Mutating a minibinder against a Chitinophagaceae plasmid stabilization protein

The target is a plasmid stabilization protein from Chitinophagaceae, or possibly one domain of it.

Target sequence: MGFQVLIKQEAHEDALAAYNYYEEKQAGLGERFLESLLNRYRQLSENPMANGFIAEDPLGVLRDVRLKRYPYVVVYEIIDQEVIVYAVHNTYRNPQNKLRKV

Starting minibinder: MRRRDDDDGRVALKPLTEAASPLGIAIFREMQRIAGDPDDRREFRRAVEDGDTDAAELVMFRRLVKMTPDQFQEFSRAAREILRAQ

The two are predicted to dock like this:
């Protein structure tokens, strides 16, 4: 049985910002980004334990996983059978923002 | 009970992965009420008619991502009510 992936509002805002960024660079590129993100969310619903913990997390509960071909990580936590997605963080940005939502 | 006490700023992925099901269609209708787009409706109908569940899911996911923050919060509440009724 899979895990219920729950997308928090800040992770949604991150994804929207990334989508707009890529669409401004090239029409259709944002759509490719969305496909990569959706595929990663699907993988989290099946096996969220496959990815490691974020070393900088003082509570030791947050994990991340990179998108294929994009410099973004999905930041999440596993609670029971739920995967809480807190952020979709651009790895070229300040890494402290990756932890802000926890 | 814990989900009701949570901030309404979260959306479950599962209904999108079941886009062609009765649940998925109910969720798509709420998306369109809150943040509708004629191109979405056309693409979704075509995907469902073709049995292309990956395309139907992507239409819903794209619309979800493109919601404004206020639309996302409204959708979170509406989707939760539909899921609760299941």
């Amino acid at each position: 049985m899979g895990f219920q992936v729950l997308i928090k509002q800040e992770a949604h805002e991150d994804a929207l910002a990334a989508y707009n960024y890529y669409e401004e660079k090239q029409a259709g590129l944002g759509e490719r980004f969305l496909e990569s993100l959706l595929n990663r969310y699907r993988q989290l619903s099946e096996n969220p334990m496959a990815n490691g913990f974020i070393a900088e997390d003082p509570l030791g509960v947050l994990r991340d996983v990179r998108l294929k071909r994009y410099p973004y990580v999905v930041v999440y936590e596993i609670i029971d059978q739920e995967v809480i997605v807190y952020a979709v963080h651009n790895t070229y940005r300040n890494p402290q923002n990756k932890l802000r939502k926890v | 009970m814990r989900r009701r006490d949570d901030d309404d700023g979260r959306v479950a992925l599962k209904p999108l992965t079941e886009a062609a099901s009765p649940l998925g269609i109910a969720i798509f209708r709420e998306m369109q009420r809150i943040a509708g787009d004629p191109d979405d409706r056309r693409e979704f109908r075509r995907a469902v008619e073709d049995g292309d569940t990956d395309a139907a899911e992507l239409v819903m996911f794209r619309r979800l991502v493109k919601m404004t923050p206020d639309q996302f919060q409204e959708f979170s509440r509406a989707a939760r009510e539909i899921l609760r009724a299941q």

Every structure and effect described here comes from computational prediction, and none has been confirmed by experiment.

The first step makes R10I and A12Y in the binder's strand, and predicted affinity rises. I10 lies against target L6 and K8 as the arginine did, but without a positive charge beside the lysine. Where alanine reached only target Q4, Y12 also covers L6 and hydrogen bonds to E82. Either change could account for the gain, and both enter the parent sequence.

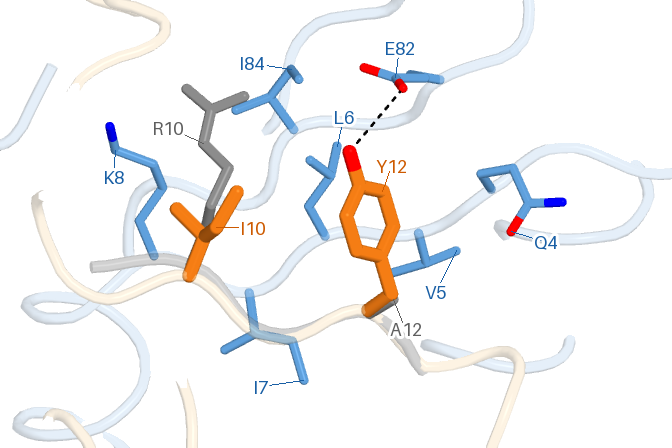
R10I and A12Y near target Q4, L6, K8 and E82, with old side chains in gray, new ones in orange and target residues in blue. In every panel, a dashed line is a polar contact in that particular model; a bond that most other predictions lack is treated as absent in the text.

With L58F, in the binder's fourth helix, predicted affinity rises again. The leucine touched target L38, whereas the phenylalanine spreads across E31, L34 and E35. The broader ring probably buries more of this target helix, including the nonpolar stems of its glutamates. F58 is carried forward.

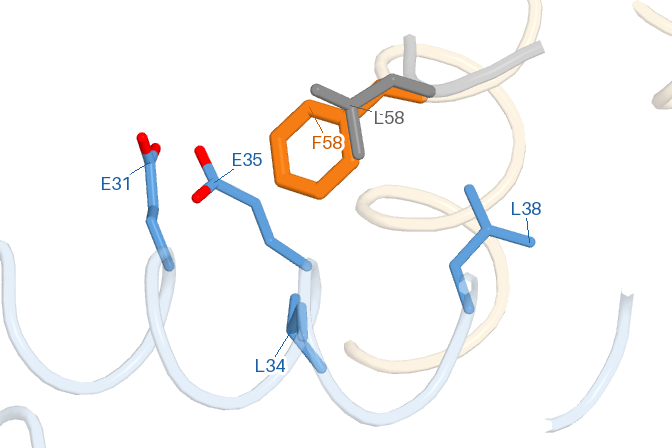
L58F with target E31, L34, E35 and L38.

Next come K14Q in the first helix and T68Y in the loop after the fourth, and predicted affinity falls sharply. In the parent, K14 rests against target Q4 and T68 only grazes H12. The mutant cannot be placed on the target with confidence, so there are no new contacts from which to judge either mutation. Both are dropped.

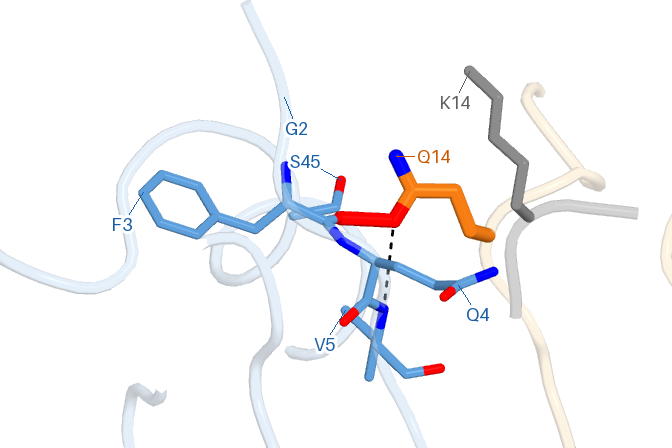
K14Q with target F3, Q4, V5 and S45.

Pairing two loop mutations, G9D and M67T, also brings a large fall in predicted affinity. Both positions keep their backbone hydrogen bonds, to target Q9 and H12 respectively, while binder Y12 loses its bond to E82 and P69 leaves E13. Replacing a flexible glycine or a long methionine may strain these loops, but the contacts do not settle the cause. The parent stays.

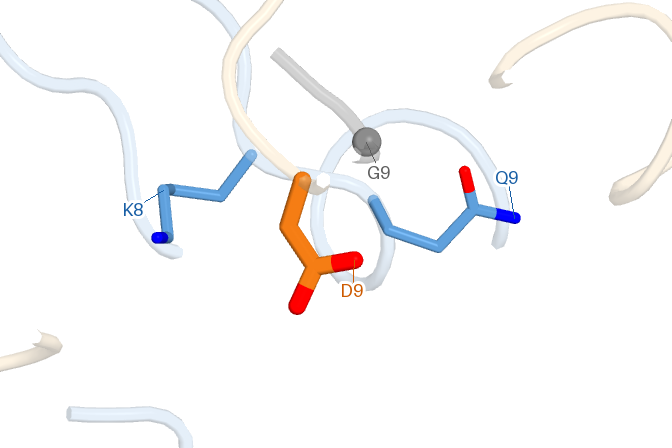
G9D beside target K8 and Q9.

F72W, in the fifth helix, leaves predicted affinity about the same. Tryptophan keeps the phenylalanine's contacts with target I7, Q9 and H12 but loses K8. The site seems to accept a larger aromatic ring without rewarding it, and F72 remains.

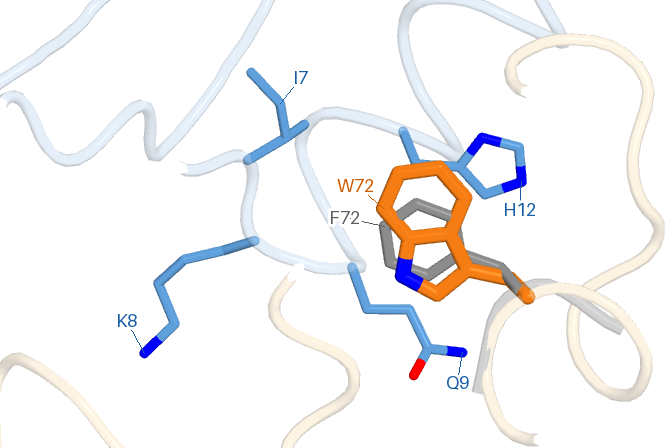
F72W among target I7, K8, Q9 and H12.

The following step combines R2N in the N-terminal loop with K14R in the first helix, and predicted affinity holds level. R2 formed a salt bridge with target E77 and touched Y86, while asparagine finds no stable partner. R14 meets target Q4 as lysine did, preserving a long, positive side chain. Neither mutation is kept.

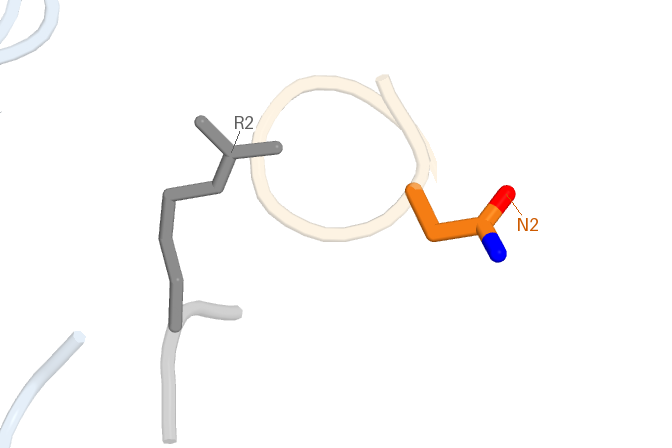
R2N, with the old binder laid onto the new pose and no target residue near enough to draw.

R2K alone likewise makes little difference to predicted affinity. Lysine retains the charge but neither of the contacts with target E77 and Y86. Having now been lost twice at no evident cost, these contacts probably contribute little. The parent is unchanged.

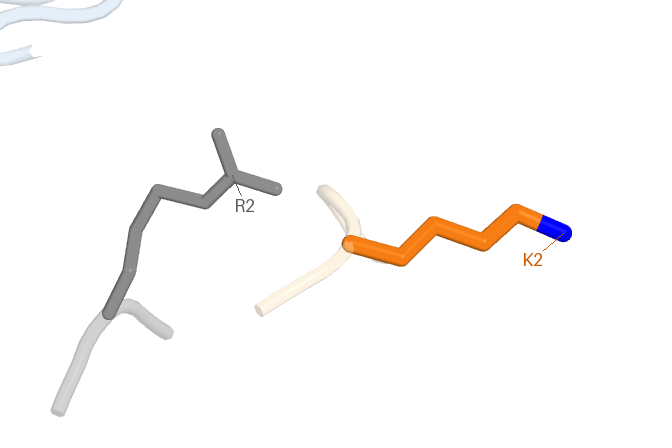
R2K, with the old binder overlaid on the new pose and no target residue within drawing range.

When E57R in the fourth helix accompanies M67A in the following loop, predicted affinity falls steeply. E57 lay against target L38 and formed a salt bridge with R42. Arginine touches both residues but sets one positive charge beside another, making repulsion a plausible cause. A67 keeps the backbone bond to target H12, though removing the methionine side chain could also matter. The pair is discarded.

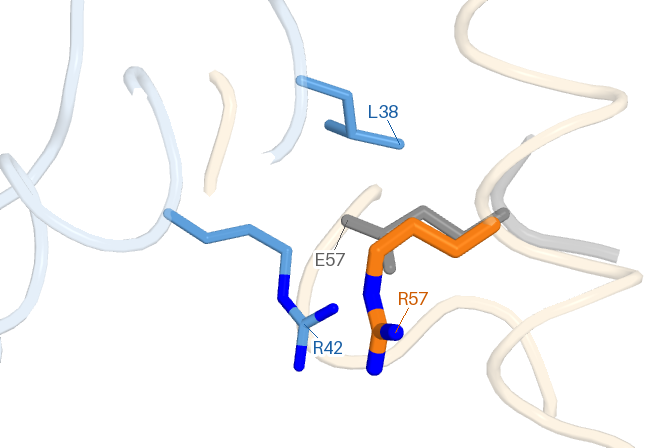
E57R next to target L38 and R42.

Q73E, in the fifth helix, has no clear effect on predicted affinity. Glutamine hydrogen bonded to target Q9, which glutamate merely brushes. Binder P69 gains a backbone bond to Q9 and may make up the difference. Q73 is retained.

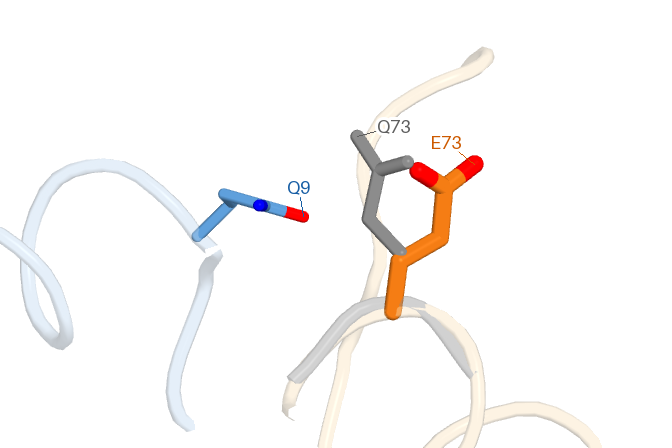
Q73E beside target Q9.

Y12L in the strand and V65I in the fourth helix together make predicted affinity fall. L12 keeps target L6 but gives up the tyrosine's contact with Q4 and its bond to E82. I65 touches target A15 and L34 just as valine did. The loss may reflect the missing polar group at position 12 or crowding at 65, and neither mutation is adopted.

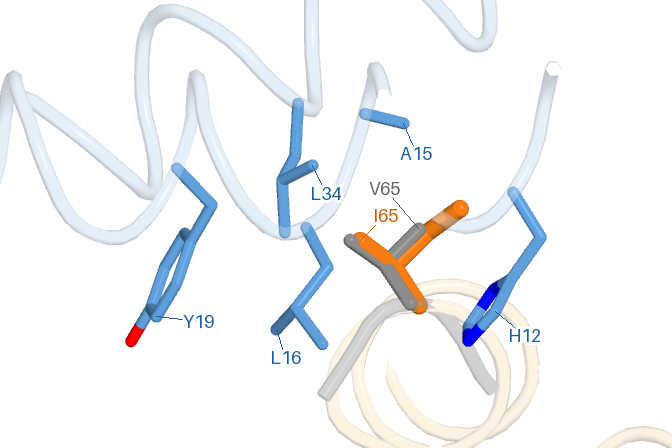
V65I with target H12, A15, L16, Y19 and L34.

Predicted affinity also falls with V11I in the strand and L64F in the fourth helix. I11 preserves the backbone pairing with target I7. F64 presses against I7 and bonds through its backbone to H12, both of which leucine hardly reached. However, binder F72 loses I7 and P69 loses E13, so the added bulk may displace existing contacts. The parent stands.

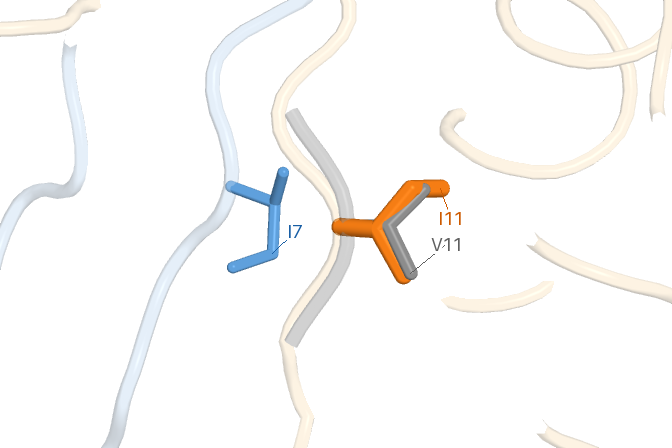
V11I beside target I7.

The single mutation K66Y, at the end of the fourth helix, lowers predicted affinity. Tyrosine keeps the lysine's contact with target Y19 and adds a hydrogen bond to it. Elsewhere, binder L64 and V65 gain contacts, but Y12, P69 and F72 lose theirs with target E82, E13 and I7. The ring may shift the binder at a cost greater than the new bond repays, so K66 stays.

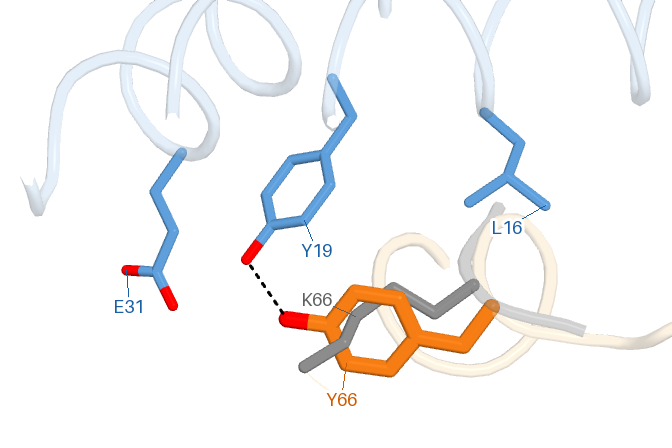
K66Y with target L16, Y19 and E31.

Introducing K14H in the first helix and F72H in the fifth produces a large fall in predicted affinity. H14 still meets target Q4, but H72 retains only H12, losing I7, K8 and Q9. Since tryptophan was tolerated here, the smaller, more polar histidine may fill the site poorly, although K14H could share responsibility. Both are set aside.

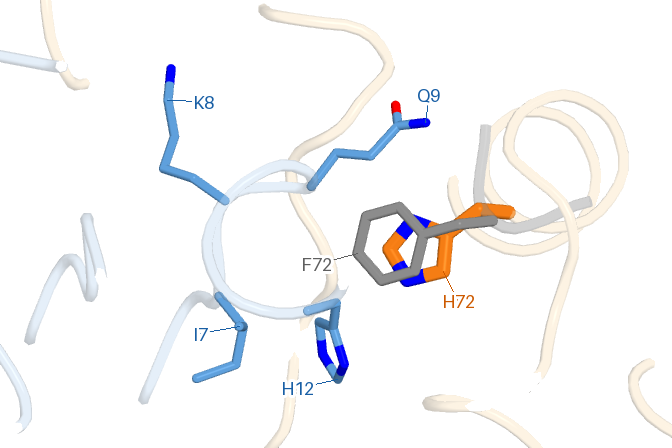
F72H with target I7, K8, Q9 and H12.

With Y12N in the strand and T17S in the first helix, predicted affinity rises. Asparagine gives up the bond to target E82, remains against Q4 and L6, and forms a hydrogen bond to Q4, which the earlier leucine could not supply. Binder L13 also gains target I7, and D54 adds contacts with R42. Position 17 has no lasting target contact before or after, so N12 is the likelier cause, though it is not tested alone. Both join the parent sequence.

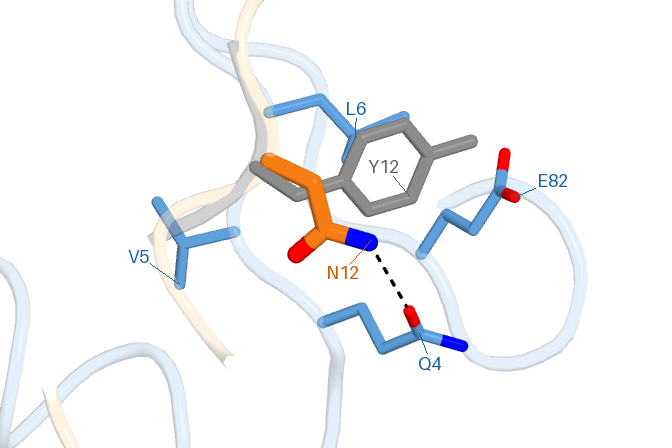
Y12N with target Q4, V5, L6 and E82.

Shortening a strand side chain with I10A leaves predicted affinity essentially unchanged. Alanine loses target K8 but still touches L6, suggesting that bulk matters little here. I10 remains in the parent.

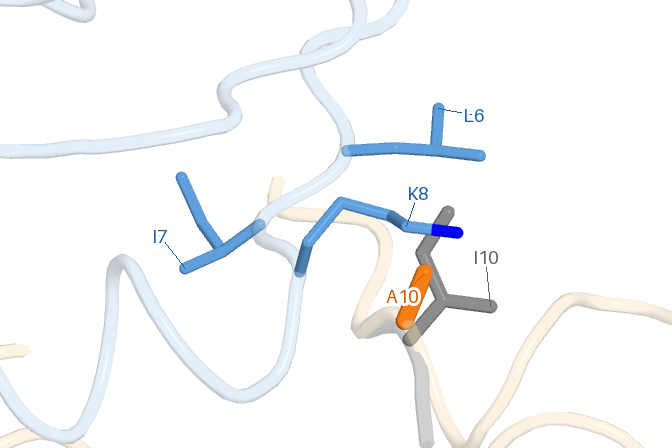
I10A near target L6, I7 and K8.

R3M in the N-terminal loop and E57M in the fourth helix yield similar predicted affinity to the parent. R3 only skimmed target I79 and E82, and M3 has no persistent contact. M57 lies along target L38 and R42 without the salt bridge. Set beside E57R, this suggests that a neutral side chain can serve where a positive one may be repelled. Neither mutation is carried forward.

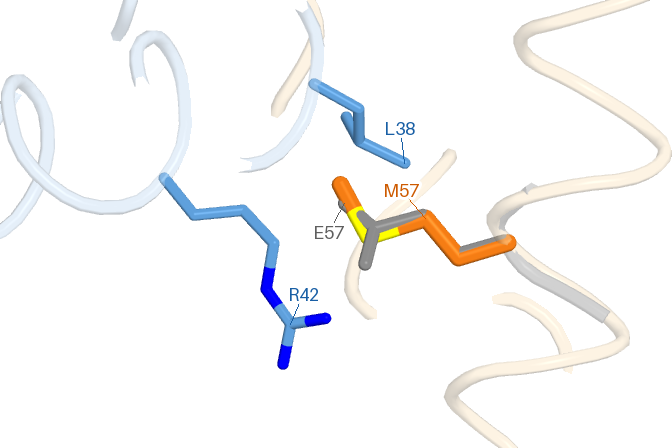
E57M against target L38 and R42.

Predicted affinity scarcely moves with P22D, in the second helix. Neither proline nor aspartate makes steady contact with the target, which fits the lack of effect. P22 is kept.

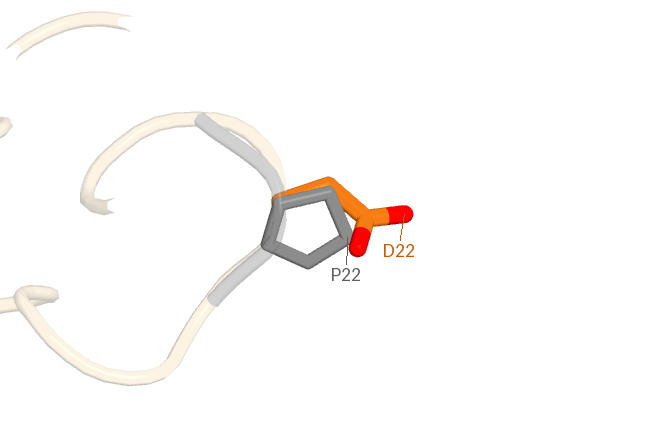
P22D, with no target residue close enough to be drawn.

F58I and R62Y, both in the fourth helix, leave predicted affinity about level. F58 covered target E31, L34, E35 and L38, whereas isoleucine only grazes L38. Y62 keeps the arginine's contacts with target E31 and L34 and exchanges the E31 salt bridge for a hydrogen bond to that residue's backbone. The new ring may compensate for the one removed, but the effects cannot be separated. The parent is retained.

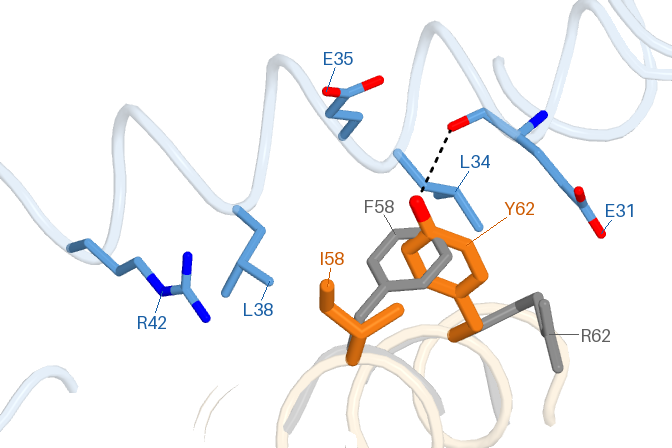
F58I and R62Y with target E31, L34, E35, L38 and R42.

The best design therefore differs from the start by R10I, A12N, T17S and L58F. Its predicted affinity is much higher, and its interface is modelled with confidence.

Final sequence: MRRRDDDDGIVNLKPLSEAASPLGIAIFREMQRIAGDPDDRREFRRAVEDGDTDAAEFVMFRRLVKMTPDQFQEFSRAAREILRAQ

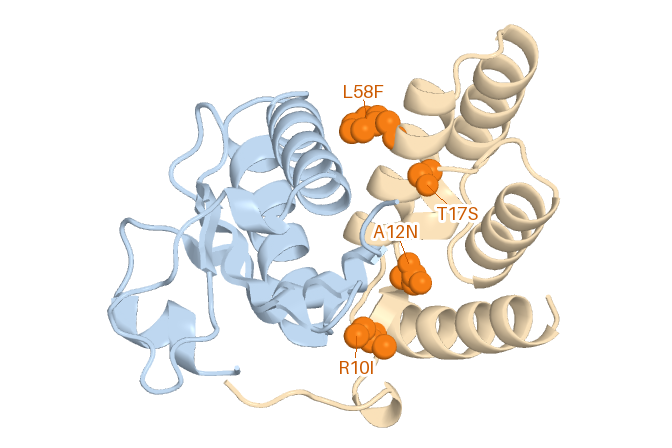
The final complex, with the target in pale blue, the binder in pale orange and side chains that differ from the start as orange spheres.

The predictions favor a binder that holds both the target's edge strand and its neighboring helices. Binder G9, V11 and L13 pair through their backbones with target Q9, I7 and V5, and position 12 appears best served by a polar side chain that bonds to Q4. On the helical face, binder F58, F61 and V65 provide nonpolar cover for the region around target A15, L34, L37, L38 and Y41, with an aromatic ring preferred to leucine at 58. Binder D54 and E57 complement target R42, and R62 complements E31, although the salt bridges from 57 and 62 seem replaceable. Position 72 suits a large, hydrophobic aromatic against target I7, Q9 and H12, while positions 2, 10, 22 and 73 tolerate the changes tried.

The predictions disfavor tyrosine at binder position 66. With less certainty, because these mutations come in pairs, they also argue against a positive charge facing target R42, histidine at 72, added bulk at 11, 64, 65 or 68, and replacing G9, M67 or the positive side chain at 14.